Designing a minibinder against a Clostridium helicase domain protein

The target is a helicase C-terminal domain-containing protein from Clostridium.

Target sequence: MIEPRTILTRLDINKCIPFVVYDYLKWSITTGRKIMIFVPKEKNIKKISSYIKEYLNNLLENKLYLYDKSDEKSISKFLNSGNAVLITDSFESFMPNMKNTDIMVYFADNSKFTYKKFVYLCGSVVRGEKDLKGEVIFLANRETEDMEKAKNITRNFNKEAWNMGLLSV

Starting binder sequence: NKIYTPEEKEAAKKEMKEILINMVLSGGPGALKSALSGSIIEDLFSDIDLSDDDIKDVLSGVRQAVREEMRRL

In silico complex, binder last:
Amino acid sequence: MIEPRTILTRLDINKCIPFVVYDYLKWSITTGRKIMIFVPKEKNIKKISSYIKEYLNNLLENKLYLYDKSDEKSISKFLNSGNAVLITDSFESFMPNMKNTDIMVYFADNSKFTYKKFVYLCGSVVRGEKDLKGEVIFLANRETEDMEKAKNITRNFNKEAWNMGLLSV
Amino acid sequence: NKIYTPEEKEAAKKEMKEILINMVLSGGPGALKSALSGSIIEDLFSDIDLSDDDIKDVLSGVRQAVREEMRRL
């Protein structure tokens, strides 16, 4: 199970997206990977997508998908793509079937994101190939108790599972 | 101690089951034992006040779902 990584940076939806986000998206697409960006509210989908299109339009042409619970076709297109970006505010049952996909939780300090949701996301990252591992990134202004609890749970689960796996060999 | 409607109880059981299945399928050897341990259940679901029978039903469903997925692999 992937242990999440926290990036603390100034997040102001009315100004811009941090440069680290653009760098990560560029890296993801150019290396043939997918990324799912979780946002706390439906209105954040439109705002973040507009910033991404402004700076990365040539790179992301026909590779940026938006999902707000009403567009099942965007999910199907994202899953079938070799490299793509999906922006969503929704947790869905398709996530455990993703491959070569990284997850970014944008505004991970928002109260919409609980430690249970974080643990679910950490379990949804593709786990098939040794050489290709998914990441889960918490992008936030500050660290929260829910973020720390999720990290501790994932860490303890991995330690316990590894120990029990050694005993069962 | 919350009193659940039947709908709220089934939603809580579904949530617990989905998280546990996802953890097990994302883990290596020993993941099933670890995910079903009292310590992991307590860490994740201390805010859910389900009966012992409801918890046993969820854990049985998790074992079955994981067994079926392992059969496909």
């Amino acid at each position: 199970m992937i242990e999440p990584r926290t990036i603390l940076t100034r997040l102001d939806i009315n100004k811009c997206i941090p440069f680290v986000v653009y760098d990560y998206l560029k890296w993801s697409i150019t290396t043939g990977r997918k990324i799912m960006i979780f946002v706390p509210k439906e209105k954040n989908i439109k705002k973040i997508s507009s910033y991404i299109k402004e700076y990365l339009n040539n790179l992301l042409e026909n590779k940026l998908y938006l999902y707000d619970k009403s567009d099942e076709k965007s999910i199907s297109k994202f899953l079938n793509s070799g490299n793509a970006v999906l922006i969503t505010d929704s947790f869905e049952s398709f996530m455990p079937n993703m491959k070569n996909t990284d997850i970014m939780v944008y505004f991970a300090d928002n109260s919409k994101f609980t430690y249970k949701k974080f643990v679910y996301l950490c379990g949804s990252v593709v786990r098939g190939e040794k050489d290709l591992k998914g990441e889960v990134i918490f992008l936030a202004n500050r660290e929260t108790e829910d973020m720390e609890k999720a990290k501790n749970i994932t860490r303890n689960f991995n330690k316990e599972a590894w120990n029990m796996g050694l005993l069962s060999v | 101690n919350k009193i659940y409607t039947p709908e709220e109880k089934e939603a809580a059981k579904k949530e617990m089951k989905e998280i546990l299945i996802n953890m097990v399928l994302s883990g290596g050897p020993g993941a099933l034992k670890s995910a079903l341990s009292g310590s992991i259940i307590e860490d994740l679901f201390s805010d859910i006040d389900l009966s012992d029978d409801d918890i046993k039903d969820v854990l049985s469903g998790v074992r079955q779902a994981v067994r079926e997925e392992m059969r496909r692999l």

Every structure here, and every verdict on whether an edit strengthens, weakens or maintains binding, is computed rather than measured.

After the G27I edit in the binder's first helix, does predicted binding go down? No, it stays about level. Gly27 only grazes the target, whereas Ile27 rests against the target's Phe157 and Leu167. Elsewhere the binder gains packing but loses hydrogen bonds and a salt bridge, which may cancel the benefit. The starting design is kept.

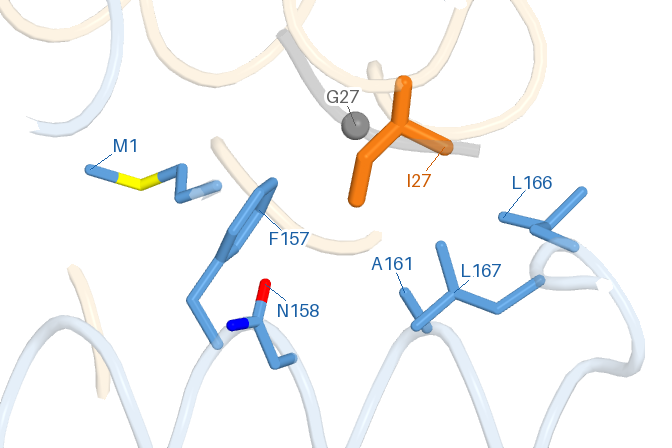
G27I beside the target's Phe157 and Leu167, with the old side chain gray, the new one orange and target residues blue. Here and below, any dashes link polar atoms that lie close in one sampled model; the text follows the consensus of the predictions, so the two can differ.

Are E15R, L25M and L44R together bad news for binding? Yes, very bad news: no reliable bound arrangement is predicted. In the starting binder, Glu15 in the first helix pairs with the target's Lys116, Leu44 in the third lies against the target's Val119 and Ile153, and Leu25 makes little contact. The arginines plausibly repel the lysine and put charge on a nonpolar patch, though their effects cannot be separated.

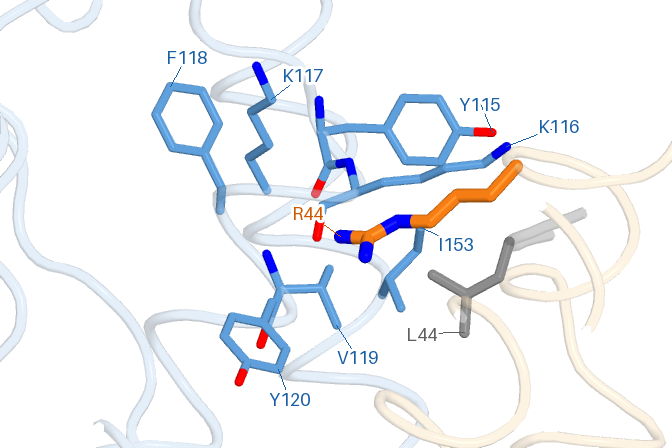
L44R, laid onto the earlier design's pose, near the target's Tyr115, Val119 and Ile153.

Does combining I21V, G27I and D43L sacrifice binding strength? No, predicted strength improves, and all three edits carry forward. In the binder's third helix, Leu43 keeps the contact Asp43 had with the target's Ile153, reaches Asn156 and forms a backbone hydrogen bond to Lys149. The binder's Ile27 packs as before, and position 21 has no lasting contact. Replacing a charge beside nonpolar Ile153 is a likely explanation, but D43L is not tested alone.

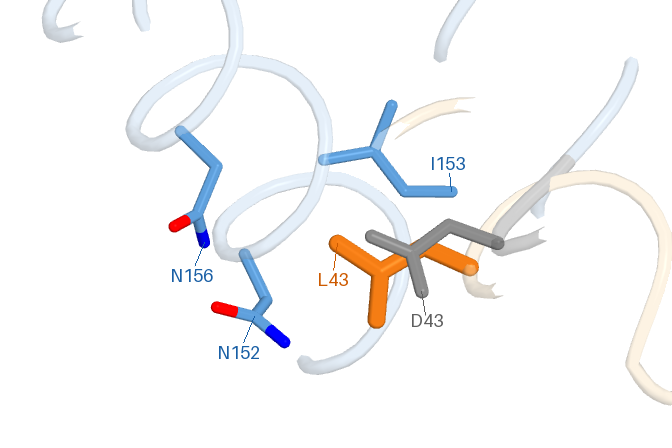
D43L with the target's Asn152, Ile153 and Asn156.

Which is predicted to bind more tightly, the N22F variant or the best design so far? The best design so far, by a wide margin. Asn22, in the binder's first helix, hydrogen bonds to the target's Ser124 and the backbone of Tyr120. Phenylalanine gives up those bonds and spreads onto the target's Phe94, Met95 and Pro96. The ring touches more surface but may be too bulky for the site.

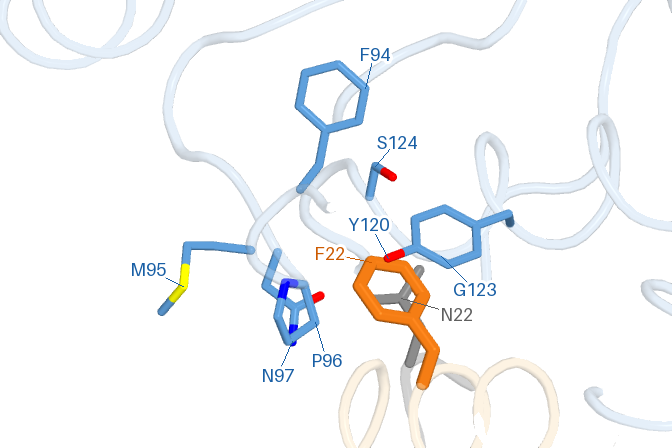
N22F among the target's Phe94, Pro96, Tyr120 and Ser124.

If I40S is made, does binding suffer? Yes, it is predicted to suffer badly. Ile40, in the binder's third helix, nestles against the target's Asn156, Phe157 and Glu160, and with serine there the binder finds no dependable placement. A small polar side chain probably cannot supply that hydrophobic packing.

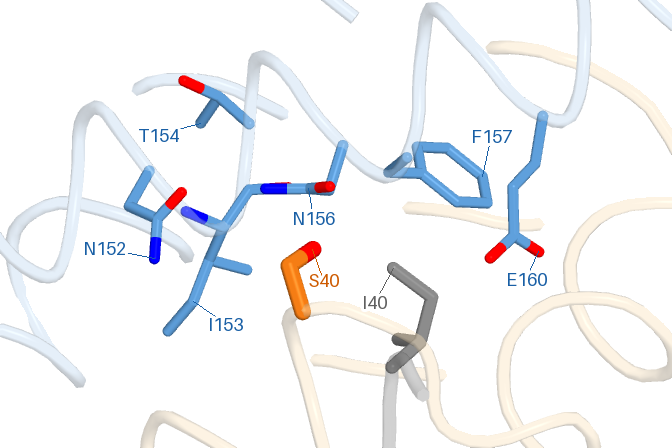
I40S, overlaid on the earlier design's pose, near the target's Asn156, Phe157 and Glu160.

Does a variant with N22M and I27Y lose its grip on the target? Yes, its predicted grip loosens greatly. The binder's Met22 covers the target's Tyr120, Gly123 and Ser124 without asparagine's hydrogen bonds. Its Tyr27 keeps isoleucine's partners, adds the target's Ala161 and hydrogen bonds to Met1 and Asn158. These contacts do not explain so large a drop, although the longer side chains may crowd the first helix.

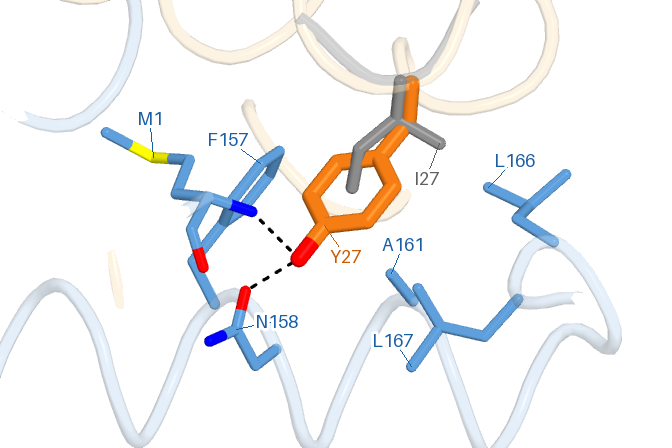
I27Y with the target's Met1, Phe157, Asn158 and Ala161.

After D47N, in the loop following the binder's third helix, does predicted binding fall? Yes, steeply. In the best design so far, Asp47 forms a salt bridge with the target's Lys149, while the variant has no trustworthy bound structure. Asparagine is nearly the same shape but neutral, which suggests that the negative charge matters.

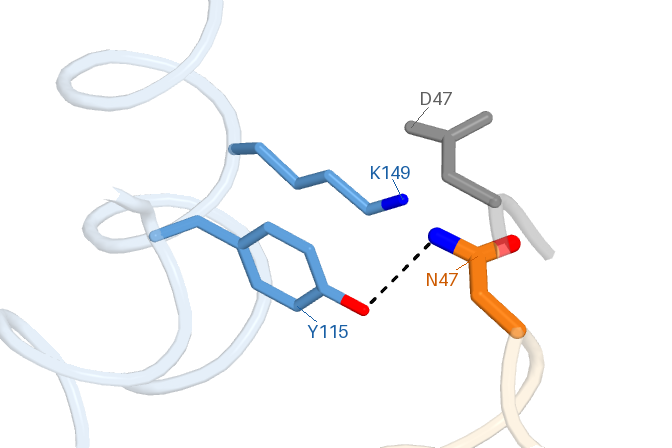
D47N beside the target's Tyr115 and Lys149.

Is S34A, in the binder's second helix, bad news for binding? No, it is predicted to be good news, and the edit is kept. Ser34 touches only the target's Phe157, whereas Ala34 also meets Glu160 and Met164, although the binder's Ser37 loses its hydrogen bond to Glu160. Alanine favors helices, and its methyl group probably suits this largely nonpolar spot better than a hydroxyl.

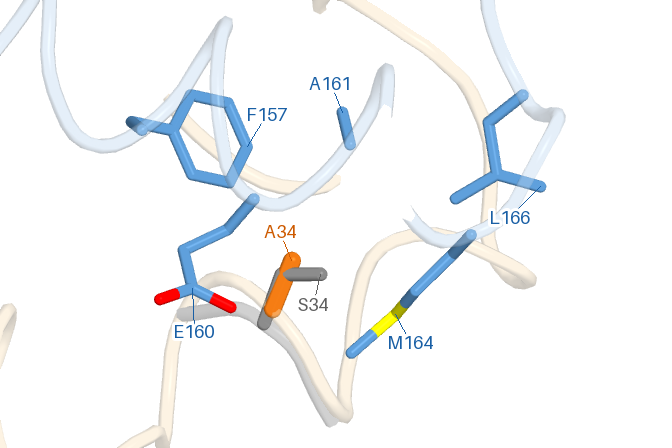
S34A with the target's Phe157, Glu160 and Met164.

Does I40D cost binding strength? Yes, the predicted cost is large. The binder gives up the isoleucine that sits against the target's Asn156, Phe157 and Glu160, and no convincing complex emerges. Aspartate is probably costly to bury beside an aromatic ring, and Glu160 may repel it.

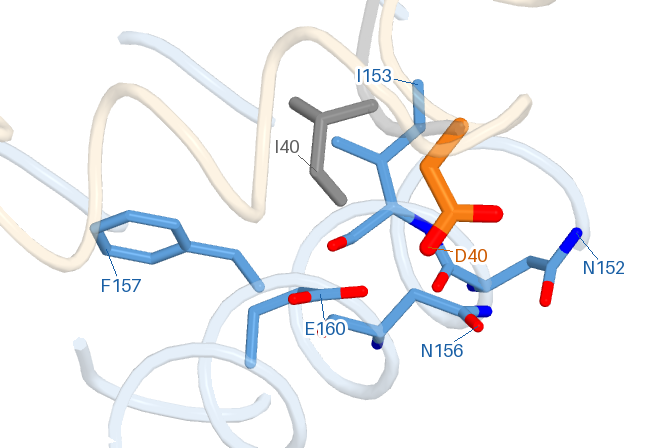
I40D, placed on the earlier design's pose, near the target's Asn156, Phe157 and Glu160.

Between the A35V variant and the best design so far, which has the tighter predicted binding? The best design so far does. Either side chain at this second-helix position contacts the target's Phe157, but with valine the binder's Ser39 and Ile40 lose contact with the target's Glu160. The branched side chain may nudge the neighboring helix out of place.

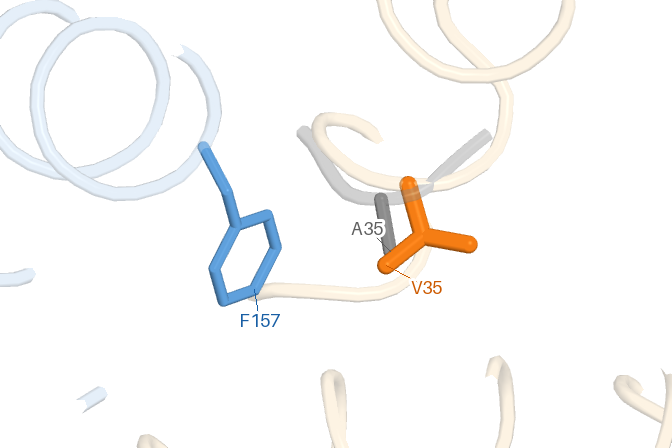
A35V next to the target's Phe157.

If A34S and L44I are made together, does binding suffer? Yes, modelled binding suffers severely. Returning the binder's position 34 to serine removes its packing against the target's Glu160 and Met164, undoing an earlier gain. The binder's Ile44, like Leu44, touches the target's Ile153 and makes a backbone hydrogen bond to Tyr115, so its share of the loss is unclear.

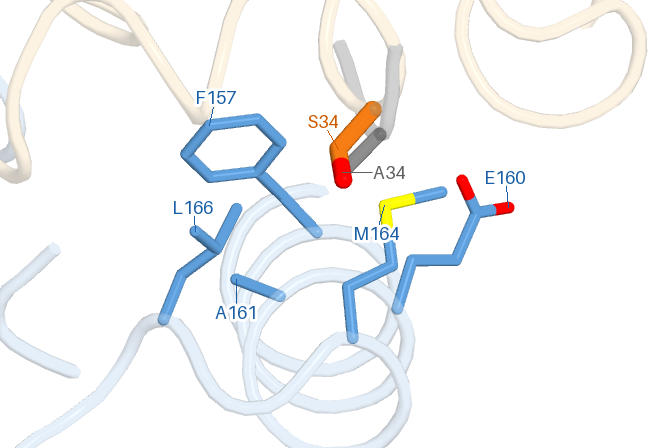
A34S with the target's Phe157, Glu160 and Met164.

With A35G and D47E, does the binder lose grip? Yes, its grip is expected to be far looser. Gly35 scarcely reaches the target's Phe157, which alanine rests on, and the binder's Glu47 fails to keep the salt bridge to the target's Lys149. Either loss could be responsible, and the second suggests that a charge needs suitable reach as well as sign.

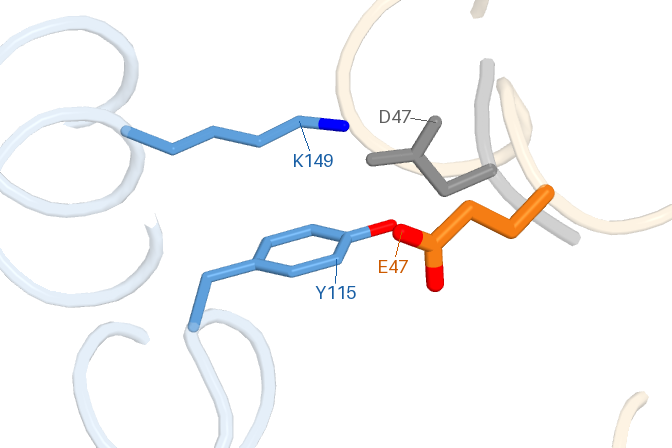
D47E beside the target's Tyr115 and Lys149.

After I19Y and I40V, does predicted binding go down? Yes, sharply, leaving no clear docking arrangement. Ile19, in the binder's first helix, fits against the target's Lys116, Val119 and Tyr120, where tyrosine may be too large. Valine shortens the binder's Ile40 and may leave a gap by the target's Phe157. The blame cannot be divided.

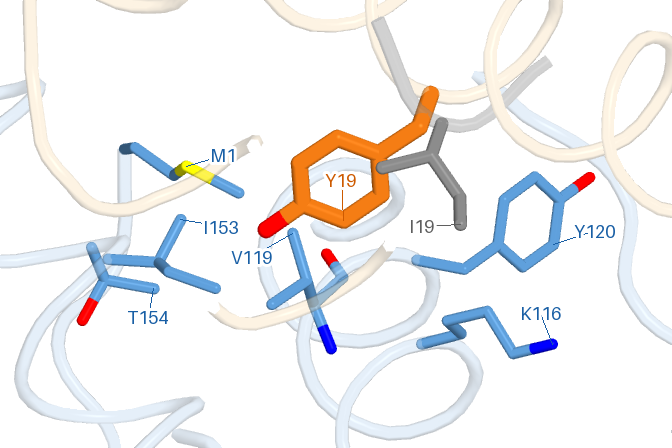
I19Y, laid onto the earlier design's pose, among the target's Lys116, Val119 and Tyr120.

Is the pair I27F and K33E bad news for the binder? Yes, predicted binding weakens. Phe27 keeps isoleucine's contacts and adds the target's Ala161 and Leu166, while Glu33 in the binder's second helix touches the target's Met164 just as lysine does. Farther away, the binder's Leu44 comes off the target's Ile153. A shift caused by the ring, or the new negative charge, might be the reason.

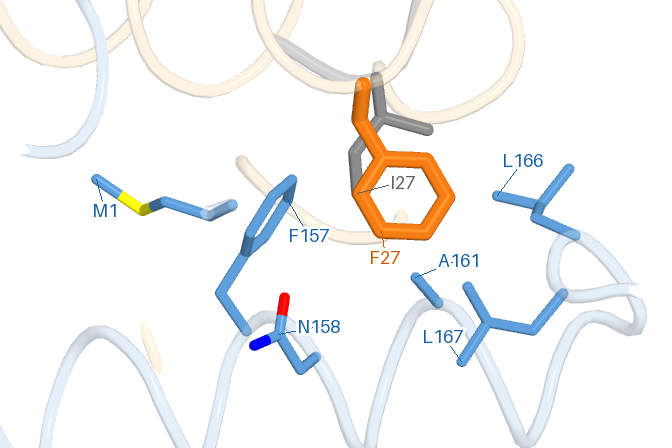
I27F with the target's Phe157, Ala161, Leu166 and Leu167.

Does L43Y sacrifice binding strength? Yes, computed strength declines. The binder's Tyr43 retains leucine's contacts and adds a hydrogen bond to the target's Asn156, but Ser39 and Ile40 in the same binder helix lose hold of the target's Glu160. The new bond seems not to repay that disturbance.

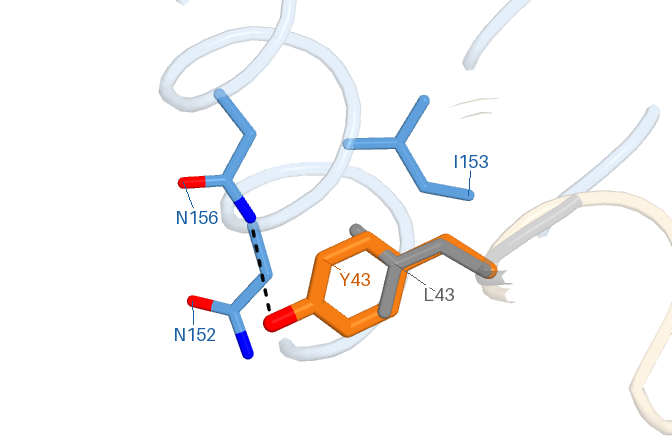
L43Y with the target's Asn152, Ile153 and Asn156.

Which is expected to bind more tightly, a variant with I19D, N22Q and I40Y or the best design so far? The best design so far wins easily, and the variant has no credible bound position. The edits put a charge near the target's Val119, lengthen the side chain that bonds to its Ser124 and bring a large ring toward its Phe157. Any of these could spoil the fit.

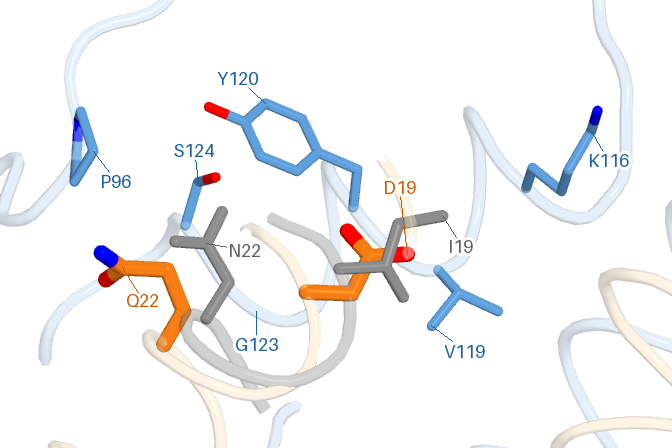
N22Q and I19D, overlaid on the earlier design's pose, near the target's Lys116, Val119, Tyr120 and Ser124.

If I19L, V24L and A34G are made, does binding suffer? Yes, heavily in the prediction, which cannot place the binder with any certainty. Leucine reshapes the side chain facing the target's Val119 and Tyr120, and enlarges the binder's Val24, which only brushes the target's Phe157. Glycine removes the methyl group of the binder's Ala34 and may destabilize the second helix, but no single cause is isolated.

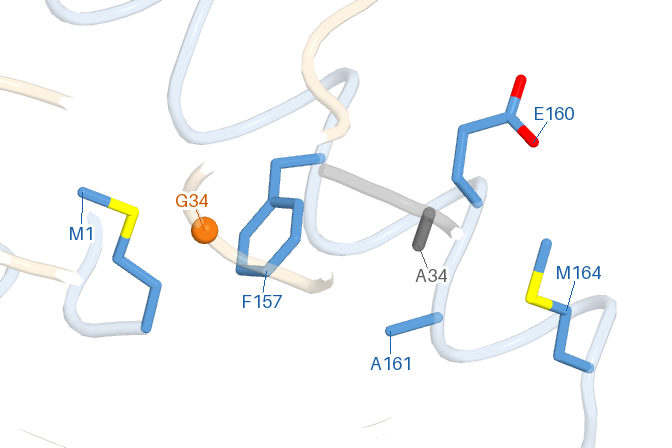
A34G, placed on the earlier design's pose, near the target's Phe157, Glu160 and Met164.

Does a variant with I19V and N22I lose its grip? No, its predicted grip tightens, and both edits are kept. The binder's Val19 stays against the target's Lys116 and Val119 but releases Tyr120. Its Ile22 still covers the target's Tyr120 and Gly123 and trades the hydrogen bond to Ser124 for packing, so that bond appears dispensable here. The binder's Glu15 also gains a salt bridge to the target's Lys117. The edits lie a helical turn apart and may accommodate each other, so the credit goes to the pair.

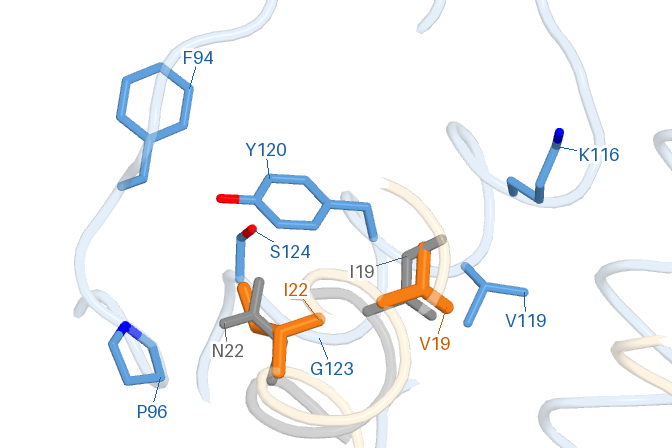
N22I and I19V with the target's Lys116, Val119, Tyr120, Gly123 and Ser124.

This variant is the best overall. It carries I19V, I21V, N22I, G27I, S34A and D43L, and is predicted to bind far better than the starting design, with a confidently modelled interface.

Final binder sequence: NKIYTPEEKEAAKKEMKEVLVIMVLSIGPGALKAALSGSIIELLFSDIDLSDDDIKDVLSGVRQAVREEMRRL

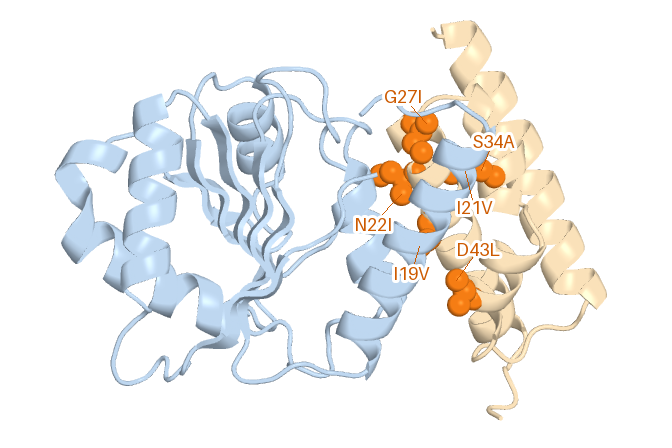
The whole final complex, with the target pale blue, the binder pale orange and side chains that differ from the start as orange spheres.

The predictions favor a binder that surrounds the target's Phe157 with closely fitting nonpolar side chains: Met23, Ile27 and Ile40, with small alanines at positions 34 and 35. The binder's compact, branched Val19 and Ile22 cover the target helix from Lys116 to Ser124, while its Leu43 and Leu44 meet the target's Asn156 and Ile153. At the edges, acidic binder residues pair with target lysines, Glu15 with Lys116 and Lys117, and Asp47 with Lys149.

The predictions disfavor a small polar or acidic residue at binder position 40, a neutral amide at 47 and extra bulk at 35. Variants with glycine at 34 or 35 also fare poorly, though only alongside other edits. Every variant that adds an aromatic ring is predicted to bind less well, even when it gains contacts, so this surface appears to reward a close fit over sheer size.